# A nanobody against the helical face of a RelE/ParE family toxin

A glutamate stands out on one face of this toxin, a negative charge among isoleucines, a leucine and small polar side chains. The target is a type II toxin-antitoxin system RelE/ParE family toxin from Sphingobacteriaceae, possibly a single domain of it, and the binder was a 120-residue nanobody.

Target sequence: MFNIHLLTAAEDEFSAAYDWYQNQQSELDNKFYHEISHYLSIIEINLYQFPVKYSEEFRSASINTFPFLIIYWIDEINQTVLVASIFHTSRDPKYF

Starting nanobody: QVQLVETGGGLVQAGGSLRLSCAASGNISSILYMGWFRQAPGKQRELVAAILPDGITAYADSVKGRFTISRDNTKGSVYLQMNSLKPEDTAVYYCAAKVPLGGLRWKLYWGRGTQVTVSS

Structure prediction before any mutation:
Amino acid sequence: MFNIHLLTAAEDEFSAAYDWYQNQQSELDNKFYHEISHYLSIIEINLYQFPVKYSEEFRSASINTFPFLIIYWIDEINQTVLVASIFHTSRDPKYF
Amino acid sequence: QVQLVETGGGLVQAGGSLRLSCAASGNISSILYMGWFRQAPGKQRELVAAILPDGITAYADSVKGRFTISRDNTKGSVYLQMNSLKPEDTAVYYCAAKVPLGGLRWKLYWGRGTQVTVSS
Repeated sequence: MFNIHLLTAAEDEFSAAYDWYQNQQSELDNKFYHEISHYLSIIEINLYQFPVKYSEEFRSASINTFPFLIIYWIDEINQTVLVASIFHTSRDPKYF
Repeated sequence: QVQLVETGGGLVQAGGSLRLSCAASGNISSILYMGWFRQAPGKQRELVAAILPDGITAYADSVKGRFTISRDNTKGSVYLQMNSLKPEDTAVYYCAAKVPLGGLRWKLYWGRGTQVTVSS
């Protein structure tokens, strides 16, 4: 069974976005959390579902209701899904 | 907390069918997904099938086309219909539920397991 592990950059990006949505409306932070958790659950049960973007190892999941991508790769040796970024799509996506 | 109760395991001939059931109780509103895992003697526990609250499913390659996971949307119950059973499907089958602990940290809760034995 694979475990989800967020790298420090992804944790920081999530926390910054969560705090930003909290300041916009009182319920948006929780909706954002729910959508991220939902997509991470999809990734955990369907490791290879989302397309490879920049190399054979990096995959990208697009979030429908928020302007974010989840960028991850699969470490099969350690049975871990490494989440590299929770990336806001208004930034230049070619940096993926 | 989440409690999981499995039923439906047993002994079956190769080519036969079984239906496993799992009832979840307790704090079930926070469940991120439910699923079935199995552990054969001398092997690691592996995911067999999972289902999210919105109906998204996943299957291990070894069971695709033979097993079907489903859920009762009103009760937090999940079912595993196992058809065309093979001796290599012999294992203890565990119901599991993934629940958030806080932030993006999560935990699997496990049932007691039910033995499925497929004889040739």

Numbering runs sequentially along each chain and follows no antibody scheme. All structures and effects on binding here were computed from models of the interface, and none was measured.

The glutamate is the target's E44, on a helical stretch running from Y33 to I45. In the starting model, the binder's CDR2 covered the end around I42 and I45, its CDR3 reached the other end, and its framework touched the target's M1. Both chains have a Y33. In each round, a script made substitutions in the running best.

## The hydrophobic patches and E44

Round 1 paired A58L with L104R. The binder's A58, in CDR2, had rested on the target's I45, while L104, in CDR3, had nestled among the target's F14, Y33, I36 and L40. Following these substitutions, predicted binding was sharply reduced. The variant could not be placed with confidence, so its contacts were unknown. A charge driven into that hydrophobic patch is the likeliest cause, although a larger residue at 58 may have contributed.

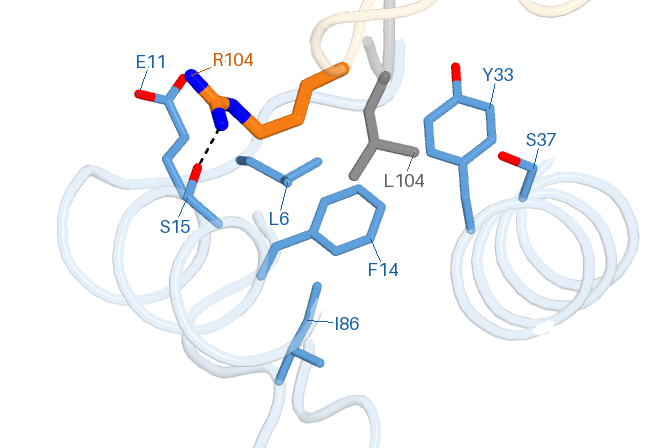
L104R near the target's F14, Y33 and S37, with the old side chain in gray, the new one in orange and target residues in blue. Dashes in these pictures mark polar contacts in a single prediction; the text follows the consensus of the predictions, so the two can differ.

Round 2 tested K98H alone. K98, at the base of CDR3, had formed a salt bridge with the target's E44. Relative to the running best, the modelled affinity was greatly lowered, and no reliable pose emerged. Histidine is shorter than lysine and mostly uncharged at neutral pH, so it probably could not maintain the bridge.

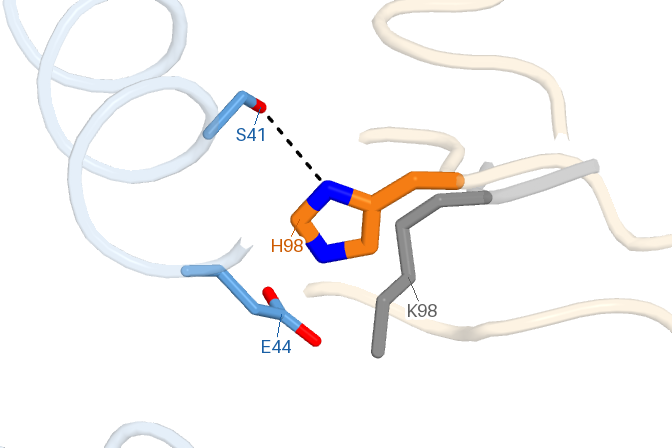
K98H beside the target's S41 and E44.

## CDR1 and CDR2 along the helix

Round 3 combined A58D, at the contact with the target's I45, with K107L, at a CDR3 position that had no lasting contact. Predicted affinity for this variant went down, and its placement was uncertain. A carboxylate pressed against isoleucine would lose water without finding a partner, though the removal of the lysine could also have mattered.

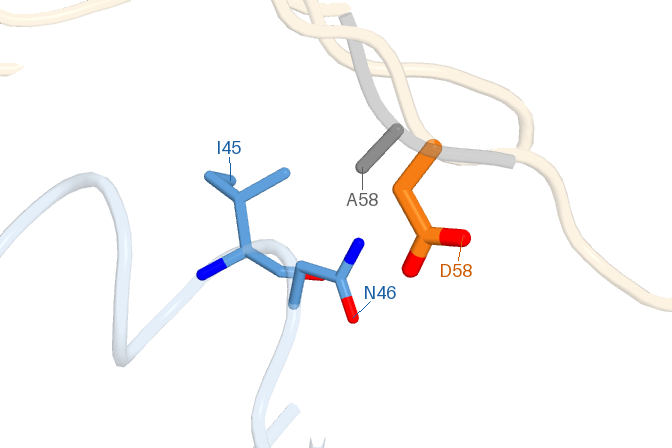
A58D next to the target's I45 and N46.

Round 4 made two conservative substitutions, Y33F and I56V. The binder's Y33, in CDR1, had hydrogen-bonded to the target's E44 and lain against E44 and I45. I56, in CDR2, had touched the target's I42. The computed consequence was weakened binding, with no dependable pose. Phenylalanine lacks the hydroxyl for that hydrogen bond and valine has less reach than isoleucine, so either trim could have been responsible.

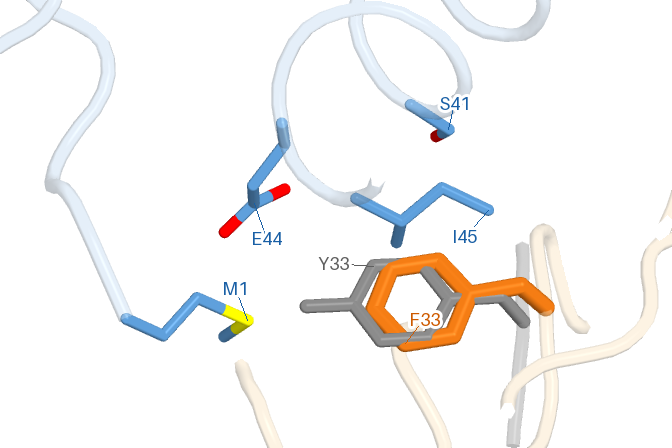
Y33F among the target's M1, S41, E44 and I45.

Round 5 again placed A58D against the target's I45, this time with G102A at a CDR3 glycine that had no consistent contact. For this variant, expected affinity fell steeply relative to the running best, and the model did not settle on a pose. Both designs with aspartate at 58 had now lost ground. The larger loss here may mean that the loop needed the flexibility of G102, but neither substitution was tested alone.

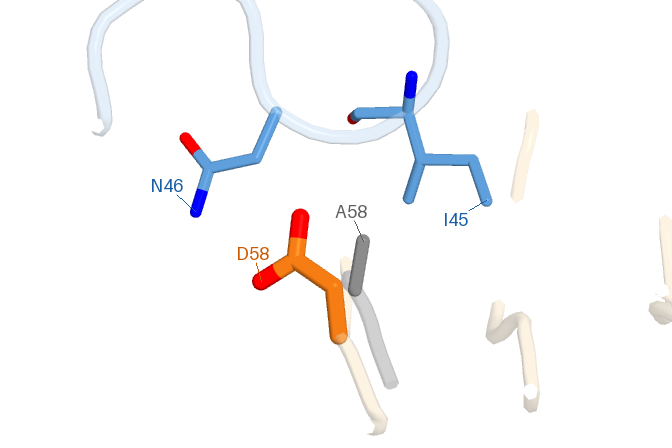
A58D shown with the target's I45 and N46.

Round 6 brought together L32I and L52H. L32, in CDR1, had only grazed the target's S37 and S41, whereas L52, in CDR2, had sat against I42 and I45. The variant was predicted to associate far less readily than the running best, which was still the starting design. No trustworthy pose was found. A polar ring facing the isoleucines seems the more probable cause, though branching at 32 could have disturbed CDR1.

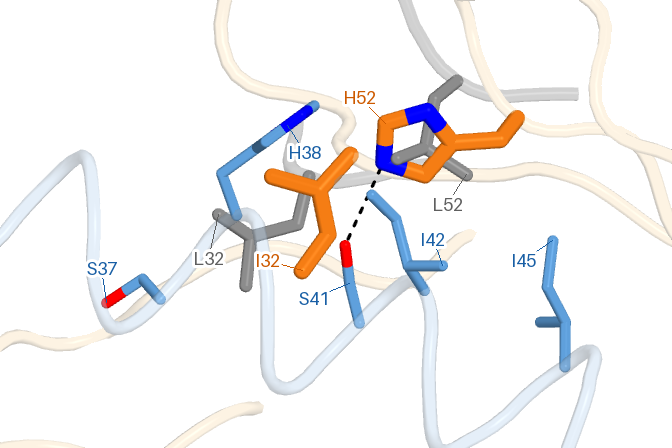
L52H and L32I opposite the target's S37, H38, S41, I42 and I45.

## CDR3 and its neighbours

Round 7 changed only the lysine that bridged to the target's E44, with K98R. Following this substitution, predicted binding was enhanced, and the variant became the running best. R98 kept the salt bridge and added a hydrogen bond to the target's N3. Elsewhere, the binder's L52 traded I42 for S41, and L104 reached the target's L6. Arginine's broad guanidinium group probably helped by serving the glutamate and a neighbouring polar group at once.

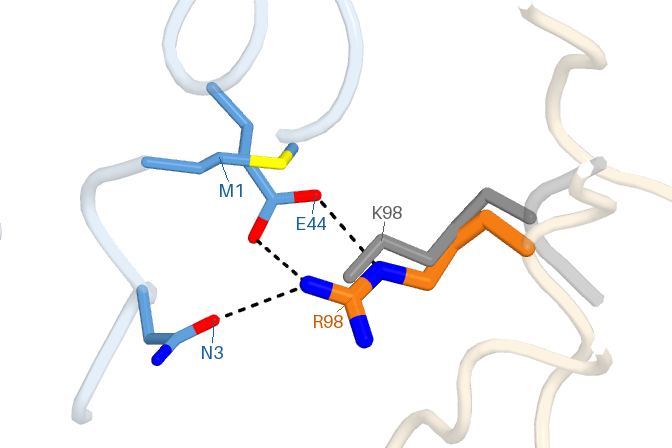
K98R with the target's M1, N3 and E44.

Round 8 tested L108D, at a CDR3 leucine that had just brushed the target's M1. Relative to the running best, the computed affinity was much lowered, and the binder had no well-defined position. So faint a contact does not explain the loss. The substitution may have acted through the shape or charge of the loop.

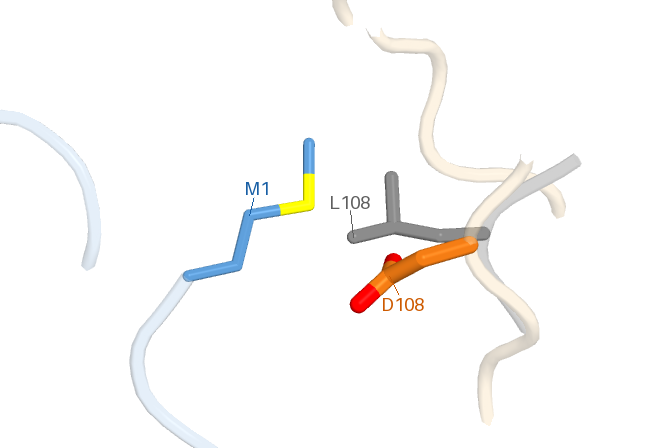
L108D near the target's M1.

Round 9 applied Y33K and R98H to the binder. Its Y33 had both packed against and hydrogen-bonded to the target's E44, while R98 had held E44 and N3. Predicted affinity dropped a long way, leaving no credible pose. Histidine at 98 had already been costly in round 2, and a lysine at 33 apparently did not compensate, despite offering a positive charge nearby.

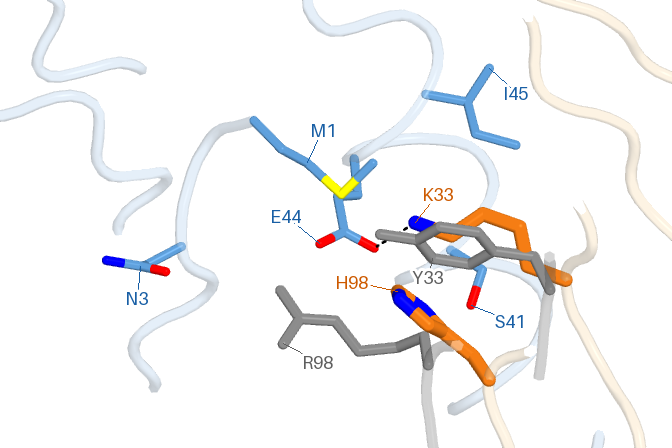
Y33K and R98H around the target's M1, N3, S41, E44 and I45.

Round 10 introduced P100W and G103Y in CDR3. P100 had lightly touched the target's Y33, and the backbone of G103 had hydrogen-bonded to the same tyrosine. The modelled consequence was severely weakened binding, without a convincing pose. Proline and glycine often set the turns of a loop, and replacing both with large aromatics plausibly distorted the segment presenting L104.

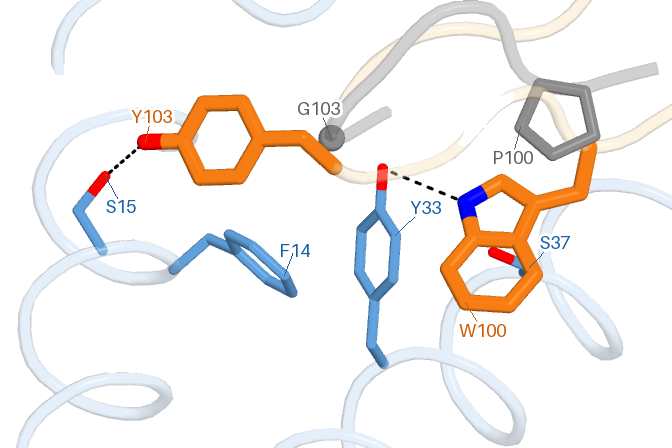
G103Y and P100W by the target's F14, S15, Y33 and S37.

Round 11 made R105G and W106R, also in CDR3. R105 had no persistent contact, while W106 had lain across the target's S37, L40, S41 and E44. For this variant, predicted affinity rose markedly, and both substitutions were carried forward.

R106 formed a salt bridge with the target's E44, hydrogen-bonded to S41 and to both the side chain and backbone of S37, and packed against I4 and L40. G105 stayed clear of the target, and R98 gained a hydrogen bond to the backbone of the target's F2. Arginine probably suited this polar stretch by pairing with groups that tryptophan had merely covered. The glycine may have helped the loop adjust, however, and the two effects were never separated.

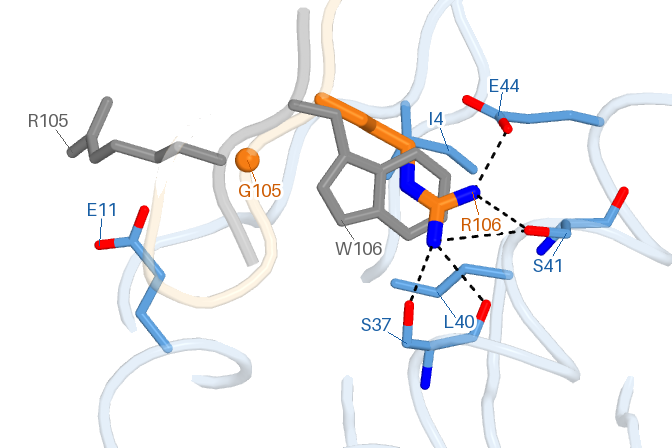
W106R and R105G with the target's I4, S37, L40, S41 and E44.

## Around the two edges, I45 and M1

Round 12 paired A58S with P100L. The alanine had rested on the target's I45, and the proline had skimmed the target's Y33. The variant was predicted to associate about as readily as the running best and was not kept. S58 stayed against I45 and hydrogen-bonded to its backbone and to N46, while L100 only grazed the target's Y33 and S37. The new bonds may simply have replaced bonds to water. Tolerance of leucine also suggested that proline itself was dispensable at 100, at least in this loop.

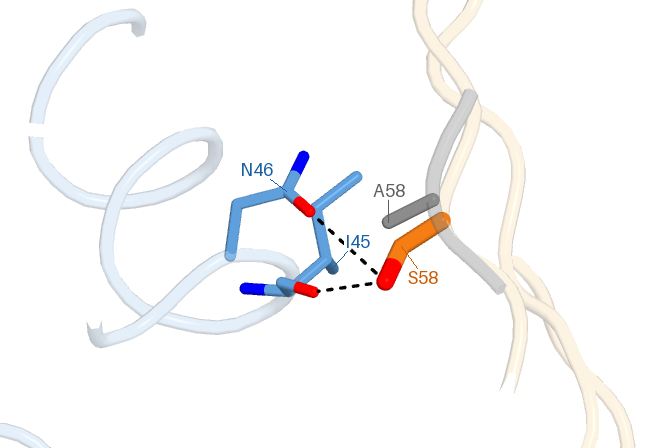
A58S alongside the target's I45 and N46.

Round 13 repeated L108D on the newer running best, in which L108 packed against the target's M1. Following the substitution, predicted binding was essentially unaltered, and the variant was set aside. D108 still touched M1, and R98 now did too. Meanwhile R98 lost its bond to the target's N3, L52 left S41, and L104 left L6. The same substitution had been very costly in round 8, so G105 and R106 presumably anchored the loop well enough to absorb it.

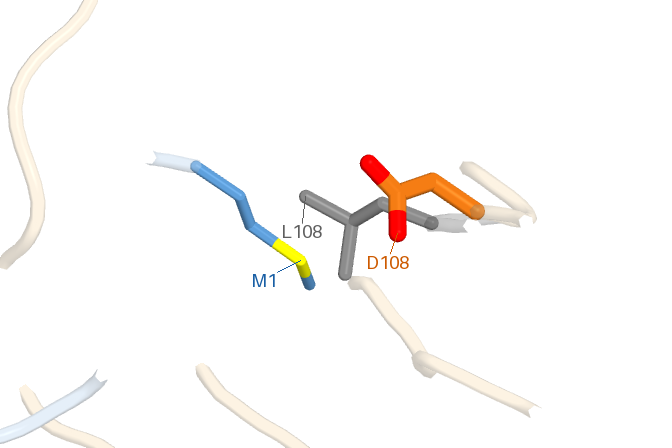
L108D against the target's M1.

Round 14 tested S30N, at a CDR1 position with no regular contact with the target. Relative to the running best, the expected affinity was neither raised nor lowered to any clear degree, and the serine was retained. N30 also stayed away from the target, as would fit one small polar residue replacing another in solvent.

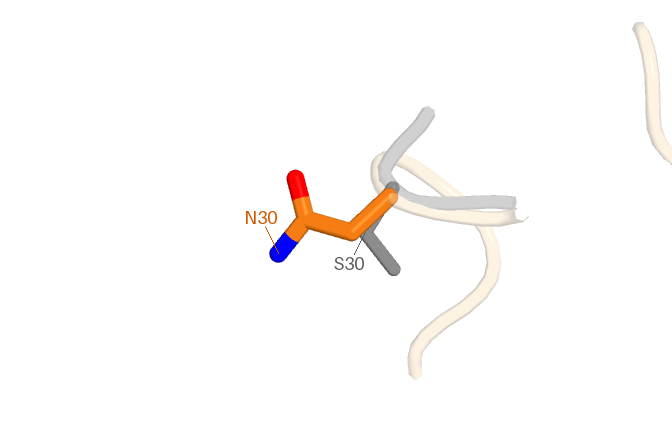
S30N, with no target residue close enough to be drawn.

Round 15 combined A58I with R98N. A58 had touched the target's I45, and R98 had bridged to E44 while bonding to N3 and the backbone of F2. Predicted affinity went down heavily. N98 managed a hydrogen bond to E44, but the salt bridge and the links to F2 and N3 were gone. I58 still met I45, yet L52 shifted from the target's S41 and I45 to H38, and I56 lost I42. The loss of charge and reach at 98 fitted round 2, while the CDR2 changes hinted at crowding by isoleucine. Both could have contributed.

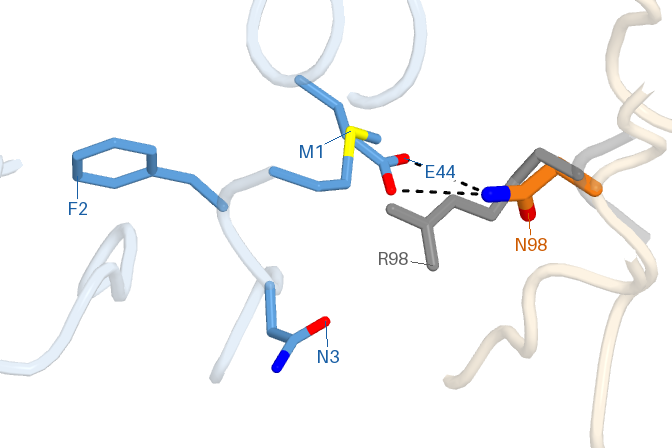
R98N facing the target's M1, F2, N3 and E44.

Round 16 joined A58G to L108D, changing residues that had packed on the target's I45 and M1, respectively. The computed consequence was strengthened binding, and this variant became the running best. G58 lay only lightly against I45 and N46, and the neighbouring T57 recovered a backbone hydrogen bond to the target's N46 that had been present at the start. D108 and R98 both touched M1, while R98 lost N3 and R106 lost I4 and L40.

Because L108D alone had been neutral on the same parent, the gain pointed to A58G, at least in the company of D108. Removing the methyl group may have let the CDR2 backbone settle more favourably against the end of the helix.

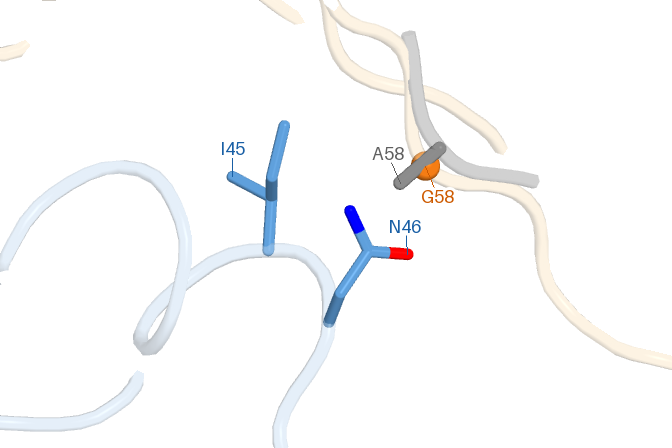
A58G close to the target's I45 and N46.

Round 17 made G58W and R98Y. G58 had skirted the target's I45 and N46, while R98 had touched M1, bonded to the backbone of F2 and bridged to E44. For this variant, modelled affinity fell far below the running best, and no pose could be trusted. Tyrosine cannot form the salt bridge, and tryptophan probably lacked room at 58, so either could account for the loss.

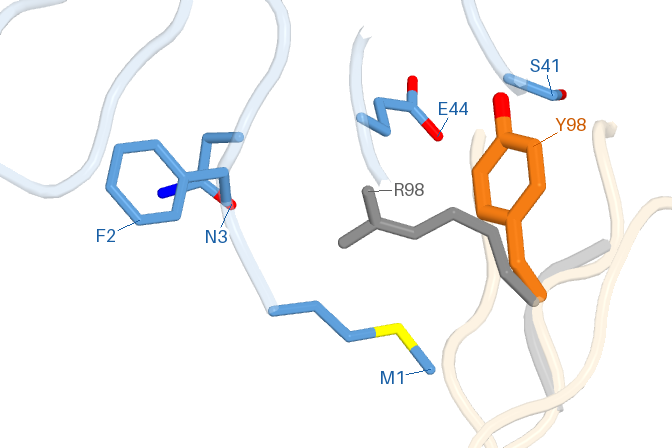
R98Y in the variant laid onto the earlier design's pose, with the target's M1, F2, N3, S41 and E44.

## The complex as a whole

The best design overall came from round 16 and carried A58G, K98R, R105G, W106R and L108D. Its interface was modelled with confidence, and it was predicted to bind far better than the starting nanobody.

Final nanobody: QVQLVETGGGLVQAGGSLRLSCAASGNISSILYMGWFRQAPGKQRELVAAILPDGITGYADSVKGRFTISRDNTKGSVYLQMNSLKPEDTAVYYCAARVPLGGLGRKDYWGRGTQVTVSS

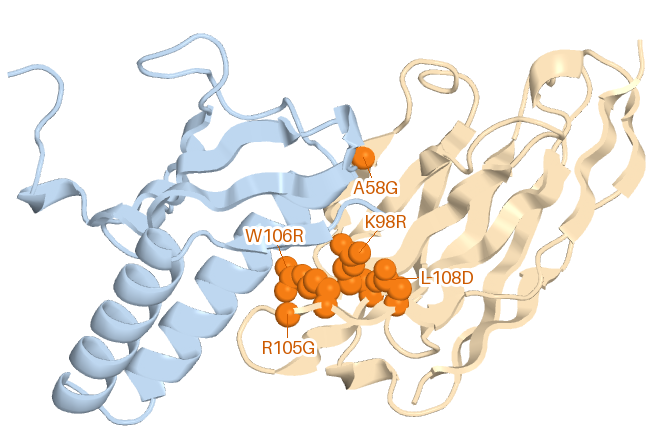
The whole final complex, with the target in pale blue, the binder in pale orange and side chains that differ from the start as orange spheres.

## What the target wants

The predictions favored long, positively charged side chains around the target's E44. Arginine at binder position 98 outperformed lysine, and every variant with histidine, asparagine or tyrosine there lost heavily. Arginine at 106, introduced with glycine at 105, engaged E44 as well as the target's S37 and S41. The binder's Y33 completed this cluster with a hydrogen bond to E44 and a ring against I45.

On either side, the favored designs kept hydrophobic residues: L104 in the patch formed by the target's F14, Y33, I36 and L40, and A50, L52 and I56 over I42 and I45. Backbone hydrogen bonds from the binder's G103 to the target's Y33, and from T57 to N46, secured the two ends. Position 58 did best as glycine, with alanine and serine also accommodated.

The predictions argued against charged or polar residues at 52 and 104, bulk or aspartate at 58, and large aromatics in the turn from 100 to 103, although all of that evidence came from paired substitutions. Position 30 accepted asparagine, while aspartate at 108 was tolerated only once G105 and R106 were in place.